# Mutating a nanobody against a Verrucomicrobiota acyl carrier protein

Target, an acyl carrier protein from Verrucomicrobiota: MNDKLLVIVNQVRANKALPLLPALESTDRLREDLGFESLDLAELTVRIEEEFGVDVFADGLVNTVGEIHDRLTGSRKG

Starting nanobody (numbered sequentially, not by an antibody scheme): QVQLQESGGGLVQPGGSLRLSCAASGLTAKYYVIGWFRQAPGKEREFVAMILNRIGFTDYADSVKGRFTISRDNGKNTVYLQMDSLKPEDTAVYYCAAYEWVGGRWIFPNDDDSWGQGTQVTVSS

Folding the sequences together gives this model.
Amino acid sequence: MNDKLLVIVNQVRANKALPLLPALESTDRLREDLGFESLDLAELTVRIEEEFGVDVFADGLVNTVGEIHDRLTGSRKG
Amino acid sequence: QVQLQESGGGLVQPGGSLRLSCAASGLTAKYYVIGWFRQAPGKEREFVAMILNRIGFTDYADSVKGRFTISRDNGKNTVYLQMDSLKPEDTAVYYCAAYEWVGGRWIFPNDDDSWGQGTQVTVSS
């Protein structure tokens, strides 16, 4: 099973020499659970933009995997 | 070579405001980060805030969140740090630095070539 977001998260974790994750949960917090600091979040944002063409921080802070998924699905109605 | 010039420091009273500027040149990567760091006497340099070009990513140290705002000038290589509600604990030399995204990694200095000379901020009654 291929989850593109899981691949990206594991790329960022590998750059920090952290163990790869087998799966993501929507409640996983980017900092506290995935271990990301400011440059890691910047890397995450760049890799997501390269893969999906989406700036997931354009509308404010993102703290969890579920919030990333919400931004990627584009379900935003004014 | 990347060049960085900080300005805008000064002496202010607690509760006051300052705006720092970081003028950058020589950045060639598609993605780069400009960050603000600070160093008080006898302490390690610590992260304050950062902004990524091209995308809306910013981040802040917990100690300044809600009081400091990082921004950049459209079409220019100048990054600003608006510092409001200043406290004596914010007294430090403030530096900006750049990190370029190259080959799947941030390239950042292990020496002083990418640091600016710094600008002093003093918050004192």

All structures and binding outcomes described here are computational predictions, and none has been measured.

1. The first variant was Gly56→Ser + Arg105→Gly. In the starting nanobody, which served as the reference, Gly56 of CDR2 made a backbone hydrogen bond to target Asp55, and Arg105 of CDR3 only grazed target Asn15. Predicted binding was essentially unchanged, so the reference stayed. Ser56 kept the backbone bond, added another to Asp55 and touched target Phe57, while Gly105 made no lasting contact. Binder Tyr31 also reached target Glu50, but these extra contacts brought no net benefit.

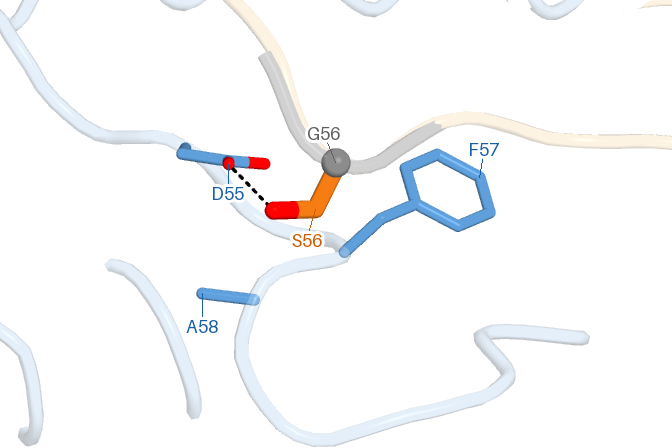
Gly56→Ser beside target Asp55, Phe57 and Ala58, with the old side chain gray, the new one orange and target residues blue. Here and below, any dashes link polar atoms that lie close in one sampled model; the discussion ignores those that don't recur across predictions.

2. Gly56→Val + Phe108→Tyr changed the same Asp55-bonded glycine and a CDR3 residue with no persistent target contact. The pair was computed to be neutral and was not kept. Val56 preserved the backbone bond and leaned on target Ala58, and Tyr108 stayed off the target. Position 56 seemed to have room for a side chain, as expected if its main job was done by the backbone.

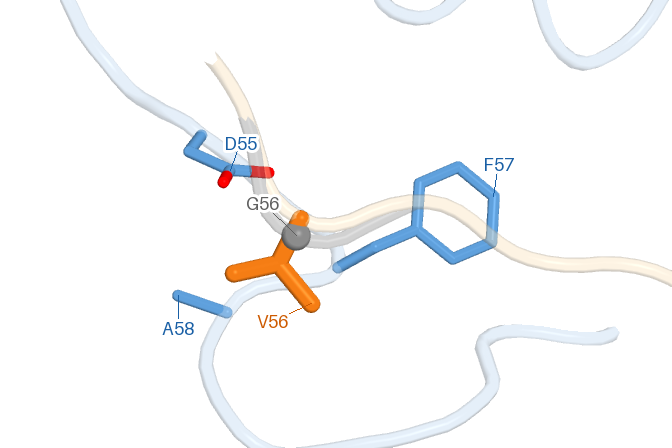
Gly56→Val with target Asp55, Phe57 and Ala58.

3. Next came Leu52→Tyr + Tyr99→Ile + Trp101→Asn + Gly104→His. Leu52 had rested on target Val46, Tyr99 on Leu39, and Trp101 across Glu43, Val46 and Arg47, while the Gly104 backbone bonded to Asn15 and Arg47. The result was a large predicted loss, and the variant was dropped. It could not be placed reliably on the target. Removing the broad indole of Trp101 was a plausible cause, but the four mutations could not be separated.

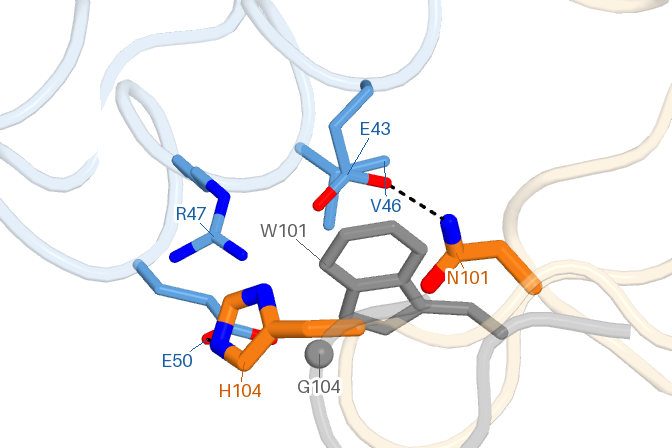
Gly104→His and Trp101→Asn near target Glu43, Val46, Arg47 and Glu50.

4. Phe57→Val + Trp106→Leu replaced two aromatics. Binder Phe57 had sat against target Leu41, Ala42 and Phe57, and Trp106 had covered Leu39, Ala42, Glu43 and Val46 while hydrogen bonding to the Leu39 backbone. This variant was predicted to bind far worse and was discarded. No trustworthy complex emerged. Smaller aliphatic side chains probably could not fill the space left by the rings, and leucine has no counterpart to the indole NH.

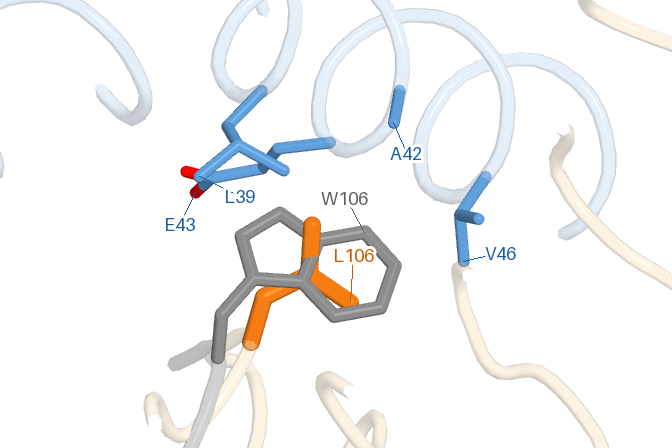
Trp106→Leu against target Leu39, Ala42, Glu43 and Val46.

5. Gly56→His + Tyr99→Asp altered the backbone partner of target Asp55 and the ring lying on target Leu39. The variant outperformed the reference in silico and replaced it. His56 retained the backbone bond, added a further hydrogen bond to Asp55 and fitted against Asp55, Phe57 and Ala58 of the target. Asp99 scarcely reached Leu39. The histidine offered the more visible explanation, although serine had added a similar bond without benefit and neither mutation was tested alone.

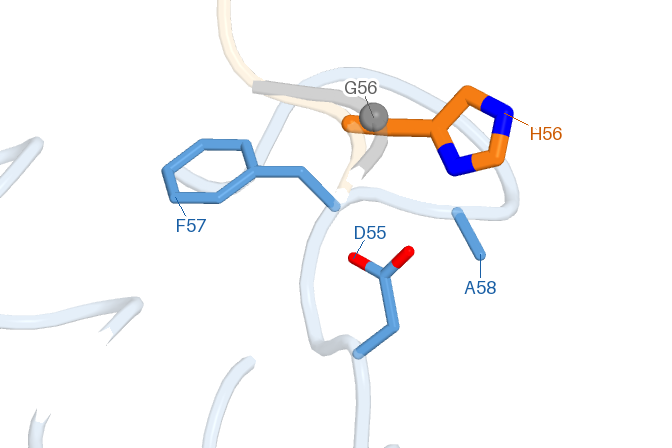
Gly56→His alongside target Asp55, Phe57 and Ala58.

6. In Tyr31→Asn + Phe57→Tyr, the original CDR1 tyrosine had touched target Val46 and hydrogen bonded to Glu49, and the phenylalanine had occupied the patch formed by target Leu41, Ala42 and Phe57. The combination was computed to be strongly unfavorable and was rejected. Its binding mode was too uncertain to read contacts from. Asparagine may have been too short to stand in for Tyr31, or the new hydroxyl at 57 may have suited its nonpolar surroundings poorly.

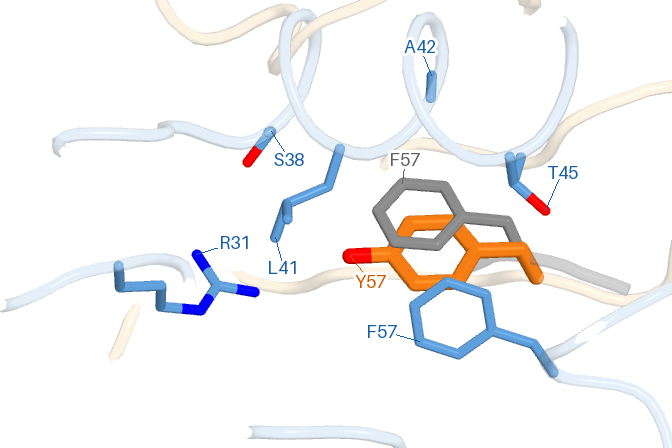
Phe57→Tyr, overlaid on the reference pose, among target Arg31, Ser38, Leu41, Ala42, Thr45 and Phe57.

7. Met50→Gln + Gly104→His changed a CDR2 residue lying over target Ser38 and Leu39, and the glycine bonded to target Asn15 and Arg47. Predicted binding fell sharply, leaving the reference in place. Gln50 hydrogen bonded to the Ser38 backbone but gave up Leu39, and His104 held Arg47 but not Asn15. Binder Trp101 gained a hydrogen bond to target Glu50. The new polar contacts apparently did not repay the lost nonpolar contact and backbone bond.

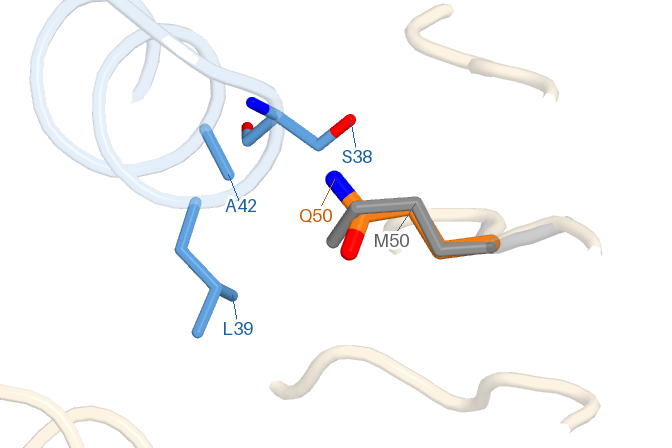
Met50→Gln near target Ser38, Leu39 and Ala42.

8. Ile55→Leu was a single mutation in CDR2, where the isoleucine lay against target Thr45, Val46, Glu49 and Asp55. It gave a predicted gain and was carried forward into the new reference. Leu55 touched the same residues, and binder His56 lost its contact with target Phe57, so the contacts did not explain the improvement. Moving the branch point away from the backbone may simply have let the side chain settle more comfortably.

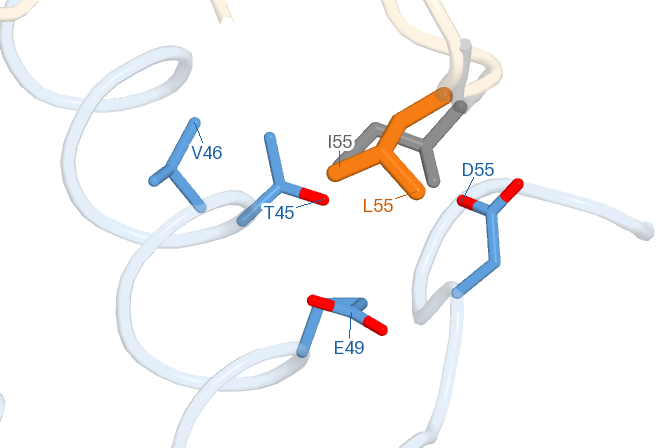
Ile55→Leu with target Thr45, Val46, Glu49 and Asp55.

9. Phe57→Trp + Trp101→Gln enlarged the ring touching target Ser38, Leu41, Ala42 and Phe57, and replaced the one spanning Glu43, Val46 and Arg47. The variant underperformed in silico and was set aside. Trp57 bonded to the Ser38 backbone but lost target Phe57, and Gln101 disengaged. Binder Gly104 also lost its bond to Arg47, and Trp106 lost both its Leu39 bond and its Ala42 contact. This suggested that Trp101 helped seat the CDR3 loop, though the bulkier residue 57 could also have shifted it.

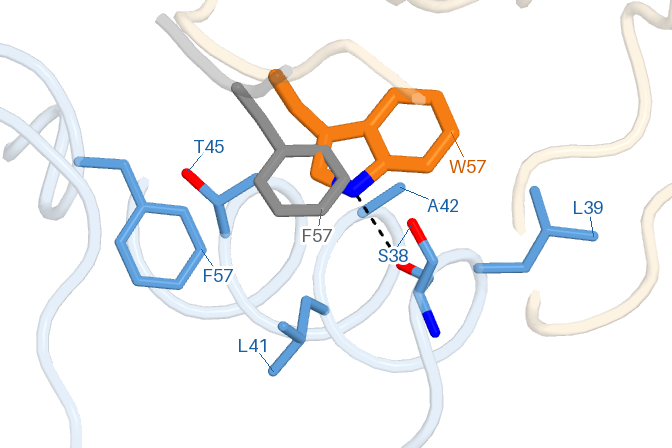
Phe57→Trp among target Ser38, Leu39, Leu41, Ala42, Thr45 and Phe57.

10. Tyr31→Pro + Phe57→Leu revisited the tyrosine on target Val46 and Glu49, and the phenylalanine beside target Leu41. A large predicted loss followed, and neither mutation was kept. Pro31 still touched Val46 but could not bond to Glu49. Leu57 retained target Leu41, Ala42 and Phe57 but not Ser38, and binder Met50 slipped off Leu39. New contacts from Trp101 to Glu50 and from Trp106 to Val46 did not compensate. The missing Glu49 bond or a looser fit at 57 could have been responsible.

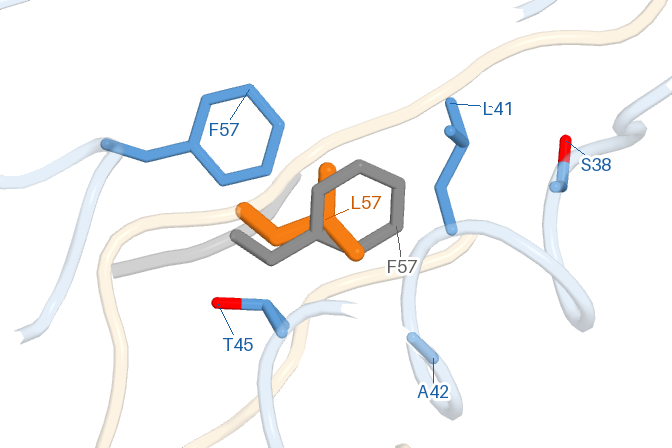
Phe57→Leu near target Ser38, Leu41, Ala42, Thr45 and Phe57.

11. Val33→Glu + Trp106→Tyr involved two neighbors of target Leu39: the CDR1 valine touched it, and the tryptophan bonded to its backbone while covering Leu39, Ala42 and Glu43. The pair was computed to be very unfavorable and was abandoned. Tyr106 covered the same residues but bonded to the Ala42 backbone instead, and Glu33 brought a carboxylate against Leu39. Binder Met50 lost Leu39 and Gly104 lost Asn15. Placing a charge on a leucine was probably costly, and tyrosine may have been an imperfect substitute for the indole.

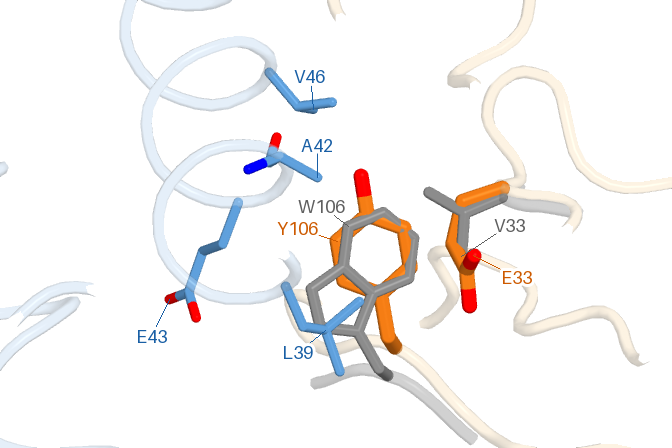
Trp106→Tyr and Val33→Glu with target Leu39, Ala42, Glu43 and Val46.

12. Leu52→Phe + Asp59→Pro + Gly104→Ser + Trp106→Ser reached across CDR2 and CDR3. Leu52 had touched target Val46, Asp59 had formed a salt bridge with Arg31 and a hydrogen bond with Ser38, Gly104 had bonded to Asn15 and Arg47, and Trp106 had covered Leu39, Ala42 and Glu43. The variant was predicted to bind much worse and was dropped. Pro59 kept only a touch on Ser38, Ser104 just brushed Arg47, and Ser106 left the target. Phe52 spread onto Ala42 and Thr45, and binder Ile107 reached Ala42 and Glu43, but these additions apparently could not replace the lost anchors.

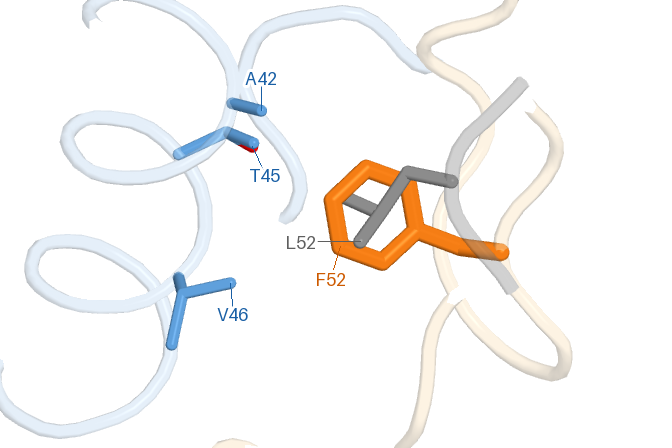
Leu52→Phe against target Ala42, Thr45 and Val46.

13. Arg105→Gly was then tested alone, removing the side chain that skimmed target Asn15. There was no appreciable predicted change, and the reference kept its arginine. Gly105 had no stable contact with the target. Although it sat between two interface residues, Arg105 seemed to contribute little, in agreement with the first variant.

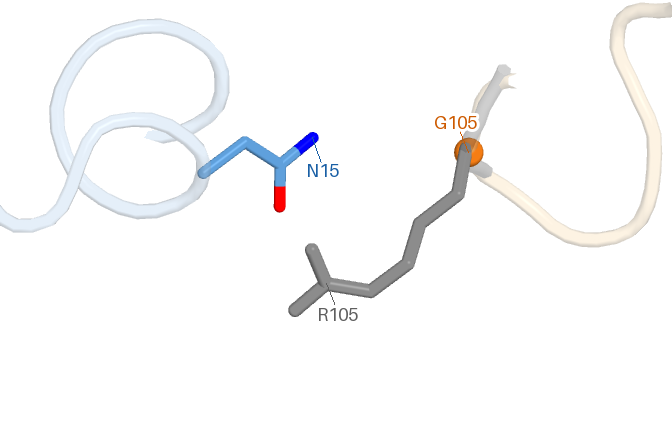
Arg105→Gly next to target Asn15.

14. Leu55→Met + Asp59→Gln changed the leucine on target Thr45, Val46, Glu49 and Asp55, and the aspartate paired with target Arg31 and Ser38. This produced a predicted loss and was not retained. Met55 kept all of the leucine's partners. Gln59 reduced the Arg31 salt bridge to a neutral hydrogen bond and no longer bonded to Ser38, while binder Phe57 traded Ser38 for Thr45. Loss of the charge pair was the likelier cause, though methionine's flexibility might also have counted.

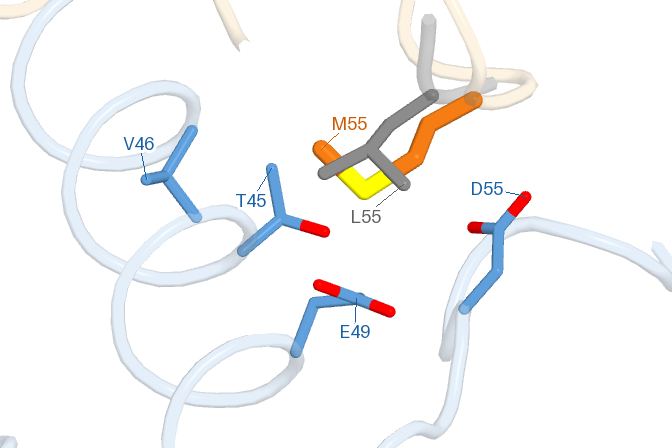
Leu55→Met beside target Thr45, Val46, Glu49 and Asp55.

15. In Met50→Phe + Asp99→Tyr + Pro109→Ala + Asp113→Asn, Met50 had lain over target Ser38 and Leu39, Asp99 had hardly reached Leu39, and the other two CDR3 residues had no regular target contact. The set was computed to be favorable and became the reference. Phe50 kept the methionine's partners, the restored Tyr99 met Leu39 again, and Ala109 and Asn113 remained off the target. Binder Phe47, in the framework, picked up Ser38, Asp59 reached Leu61, and Trp106 reached Val46. Better enclosure of Leu39 may have helped, but no single mutation could be credited.

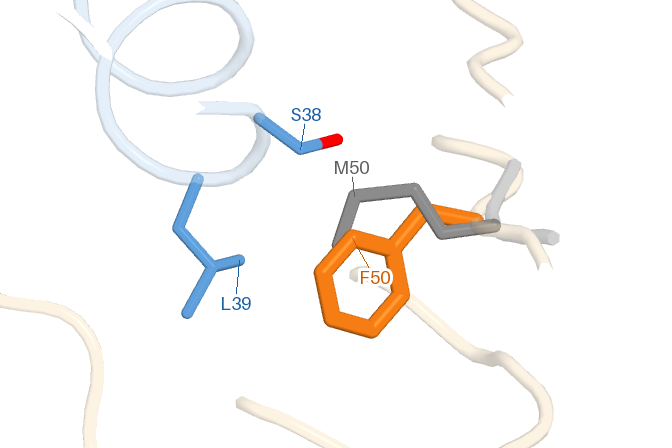
Met50→Phe over target Ser38 and Leu39.

16. Phe57→Ile + Asp59→Trp replaced the ring against target Leu41, Ala42, Phe57 and Leu61, and the carboxylate bonded to Arg31 and Ser38. The variant underperformed badly in silico and was rejected. Ile57 exchanged Ala42 for Thr45. Trp59 lay against Arg31, Ser38, Leu41 and Leu61 but made neither the salt bridge nor the hydrogen bond. Added bulk seemed a poor replacement for charge complementarity, and losing the ring at 57 probably added to the cost.

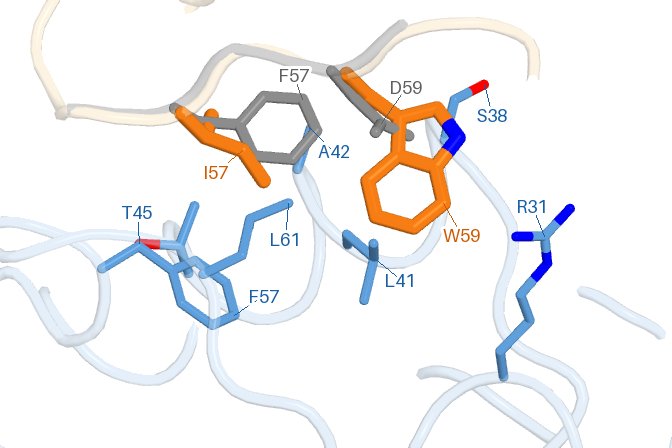
Phe57→Ile and Asp59→Trp among target Arg31, Ser38, Leu41, Ala42, Thr45, Phe57 and Leu61.

17. Phe50→Met + His56→Gly restored two starting residues. Phe50 had covered target Ser38 and Leu39, and His56 had bonded to Asp55 and touched Ala58. Predicted binding stayed about level, and the reference stood. Met50 kept both partners, Gly56 kept only the backbone bond, and binder Val33 lost Leu39. Unless their effects cancelled, neither Phe50 nor His56 was essential in this background, a caution against assigning the earlier gains to them.

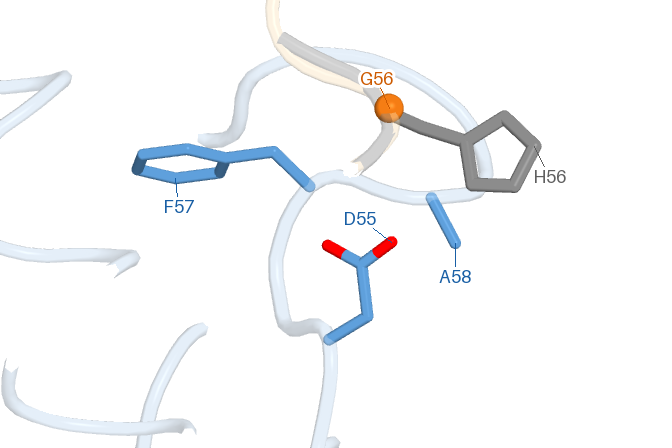
His56→Gly with target Asp55, Phe57 and Ala58.

18. Phe50→Ser + His56→Tyr + Tyr99→Val + Gly104→Tyr altered two rings on target Leu39, the histidine at target Asp55 and Ala58, and the glycine bonded to Asn15 and Arg47. The variant was predicted to bind worse and was not adopted. Ser50 bonded to Ser38 but left Leu39, which Val99 still touched. Tyr56 kept the backbone bond and Ala58 but lost the additional Asp55 bond, while Tyr104 preserved both backbone partners and lay along Arg47. Binder Phe47 lost Ser38 and Asp59 lost Leu61. As with glutamine, a polar residue at 50 may have left Leu39 poorly covered.

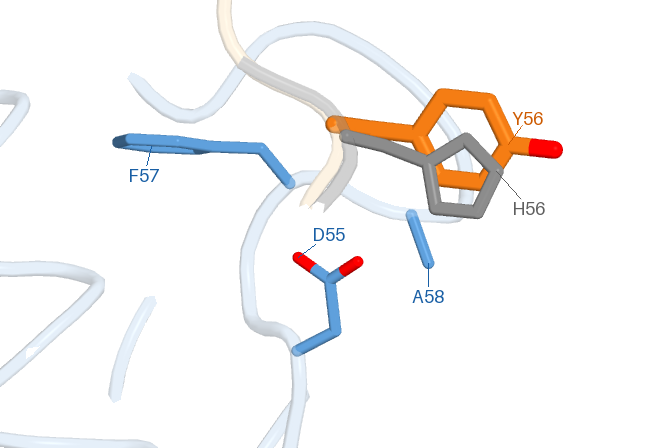
His56→Tyr near target Asp55, Phe57 and Ala58.

19. Tyr99→Glu + Gly104→Ser changed the ring on target Leu39 and the backbone partner of target Asn15 and Arg47. The outcome was a predicted loss, so the reference was retained. Glu99 made only marginal contact with Leu39, and Ser104 held Asn15 but not Arg47. Binder Phe50 gained Ala42, while Phe47 lost Ser38 and Asp59 lost Leu61. Because an acidic residue at 99 had been tolerated in variant 5, the change at 104 was somewhat the stronger suspect.

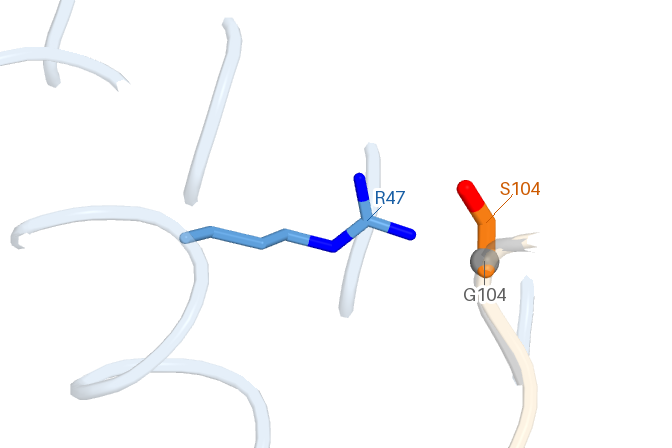
Gly104→Ser beside target Arg47.

The best design was variant 15, which carried Met50→Phe + Ile55→Leu + Gly56→His + Pro109→Ala + Asp113→Asn relative to the start. It had a confidently modelled interface and was predicted to bind far better than the starting nanobody.

Final sequence: QVQLQESGGGLVQPGGSLRLSCAASGLTAKYYVIGWFRQAPGKEREFVAFILNRLHFTDYADSVKGRFTISRDNGKNTVYLQMDSLKPEDTAVYYCAAYEWVGGRWIFANDDNSWGQGTQVTVSS

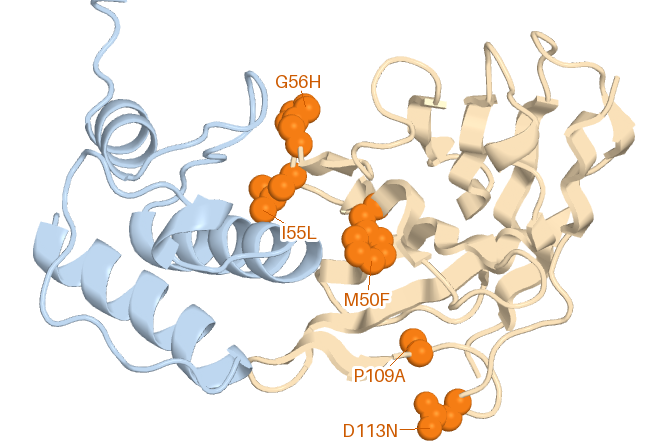
The final complex, with the target pale blue, the binder pale orange and side chains that differ from the start shown as orange spheres.

Against this target, the predictions favored a binder that covers the helical surface from Ser38 to Glu50 with aromatic and aliphatic side chains, with polar contacts at its edges. The main anchors appeared to be binder Phe57 against target Leu41, Ala42, Phe57 and Leu61, Trp106 over Leu39, Ala42, Glu43 and Val46, and Trp101 across Glu43, Val46 and Arg47. Target Leu39 seemed best served by largely nonpolar neighbors: Val33, Phe or Met at 50, and Tyr99, though the last was not indispensable. Leucine suited position 52 and was preferred to isoleucine at 55, the only gain traced to a single mutation.

At the edges, the predictions favored binder Asp59 for its charge pair with target Arg31, Tyr31 for its hydrogen bond to Glu49, and Gly104 for its backbone bonds to Asn15 and Arg47. Position 56 bonded to target Asp55 through its backbone and accepted several side chains, and Arg105 was dispensable. The changes to avoid were replacing the aromatic anchors, even with other aromatics, removing the charge at 59, putting polar residues at 33 or 50, and substituting Tyr31 or Gly104. Each came only in combination with other mutations, so these remain inferences, but extra contacts elsewhere never offset them in the predictions.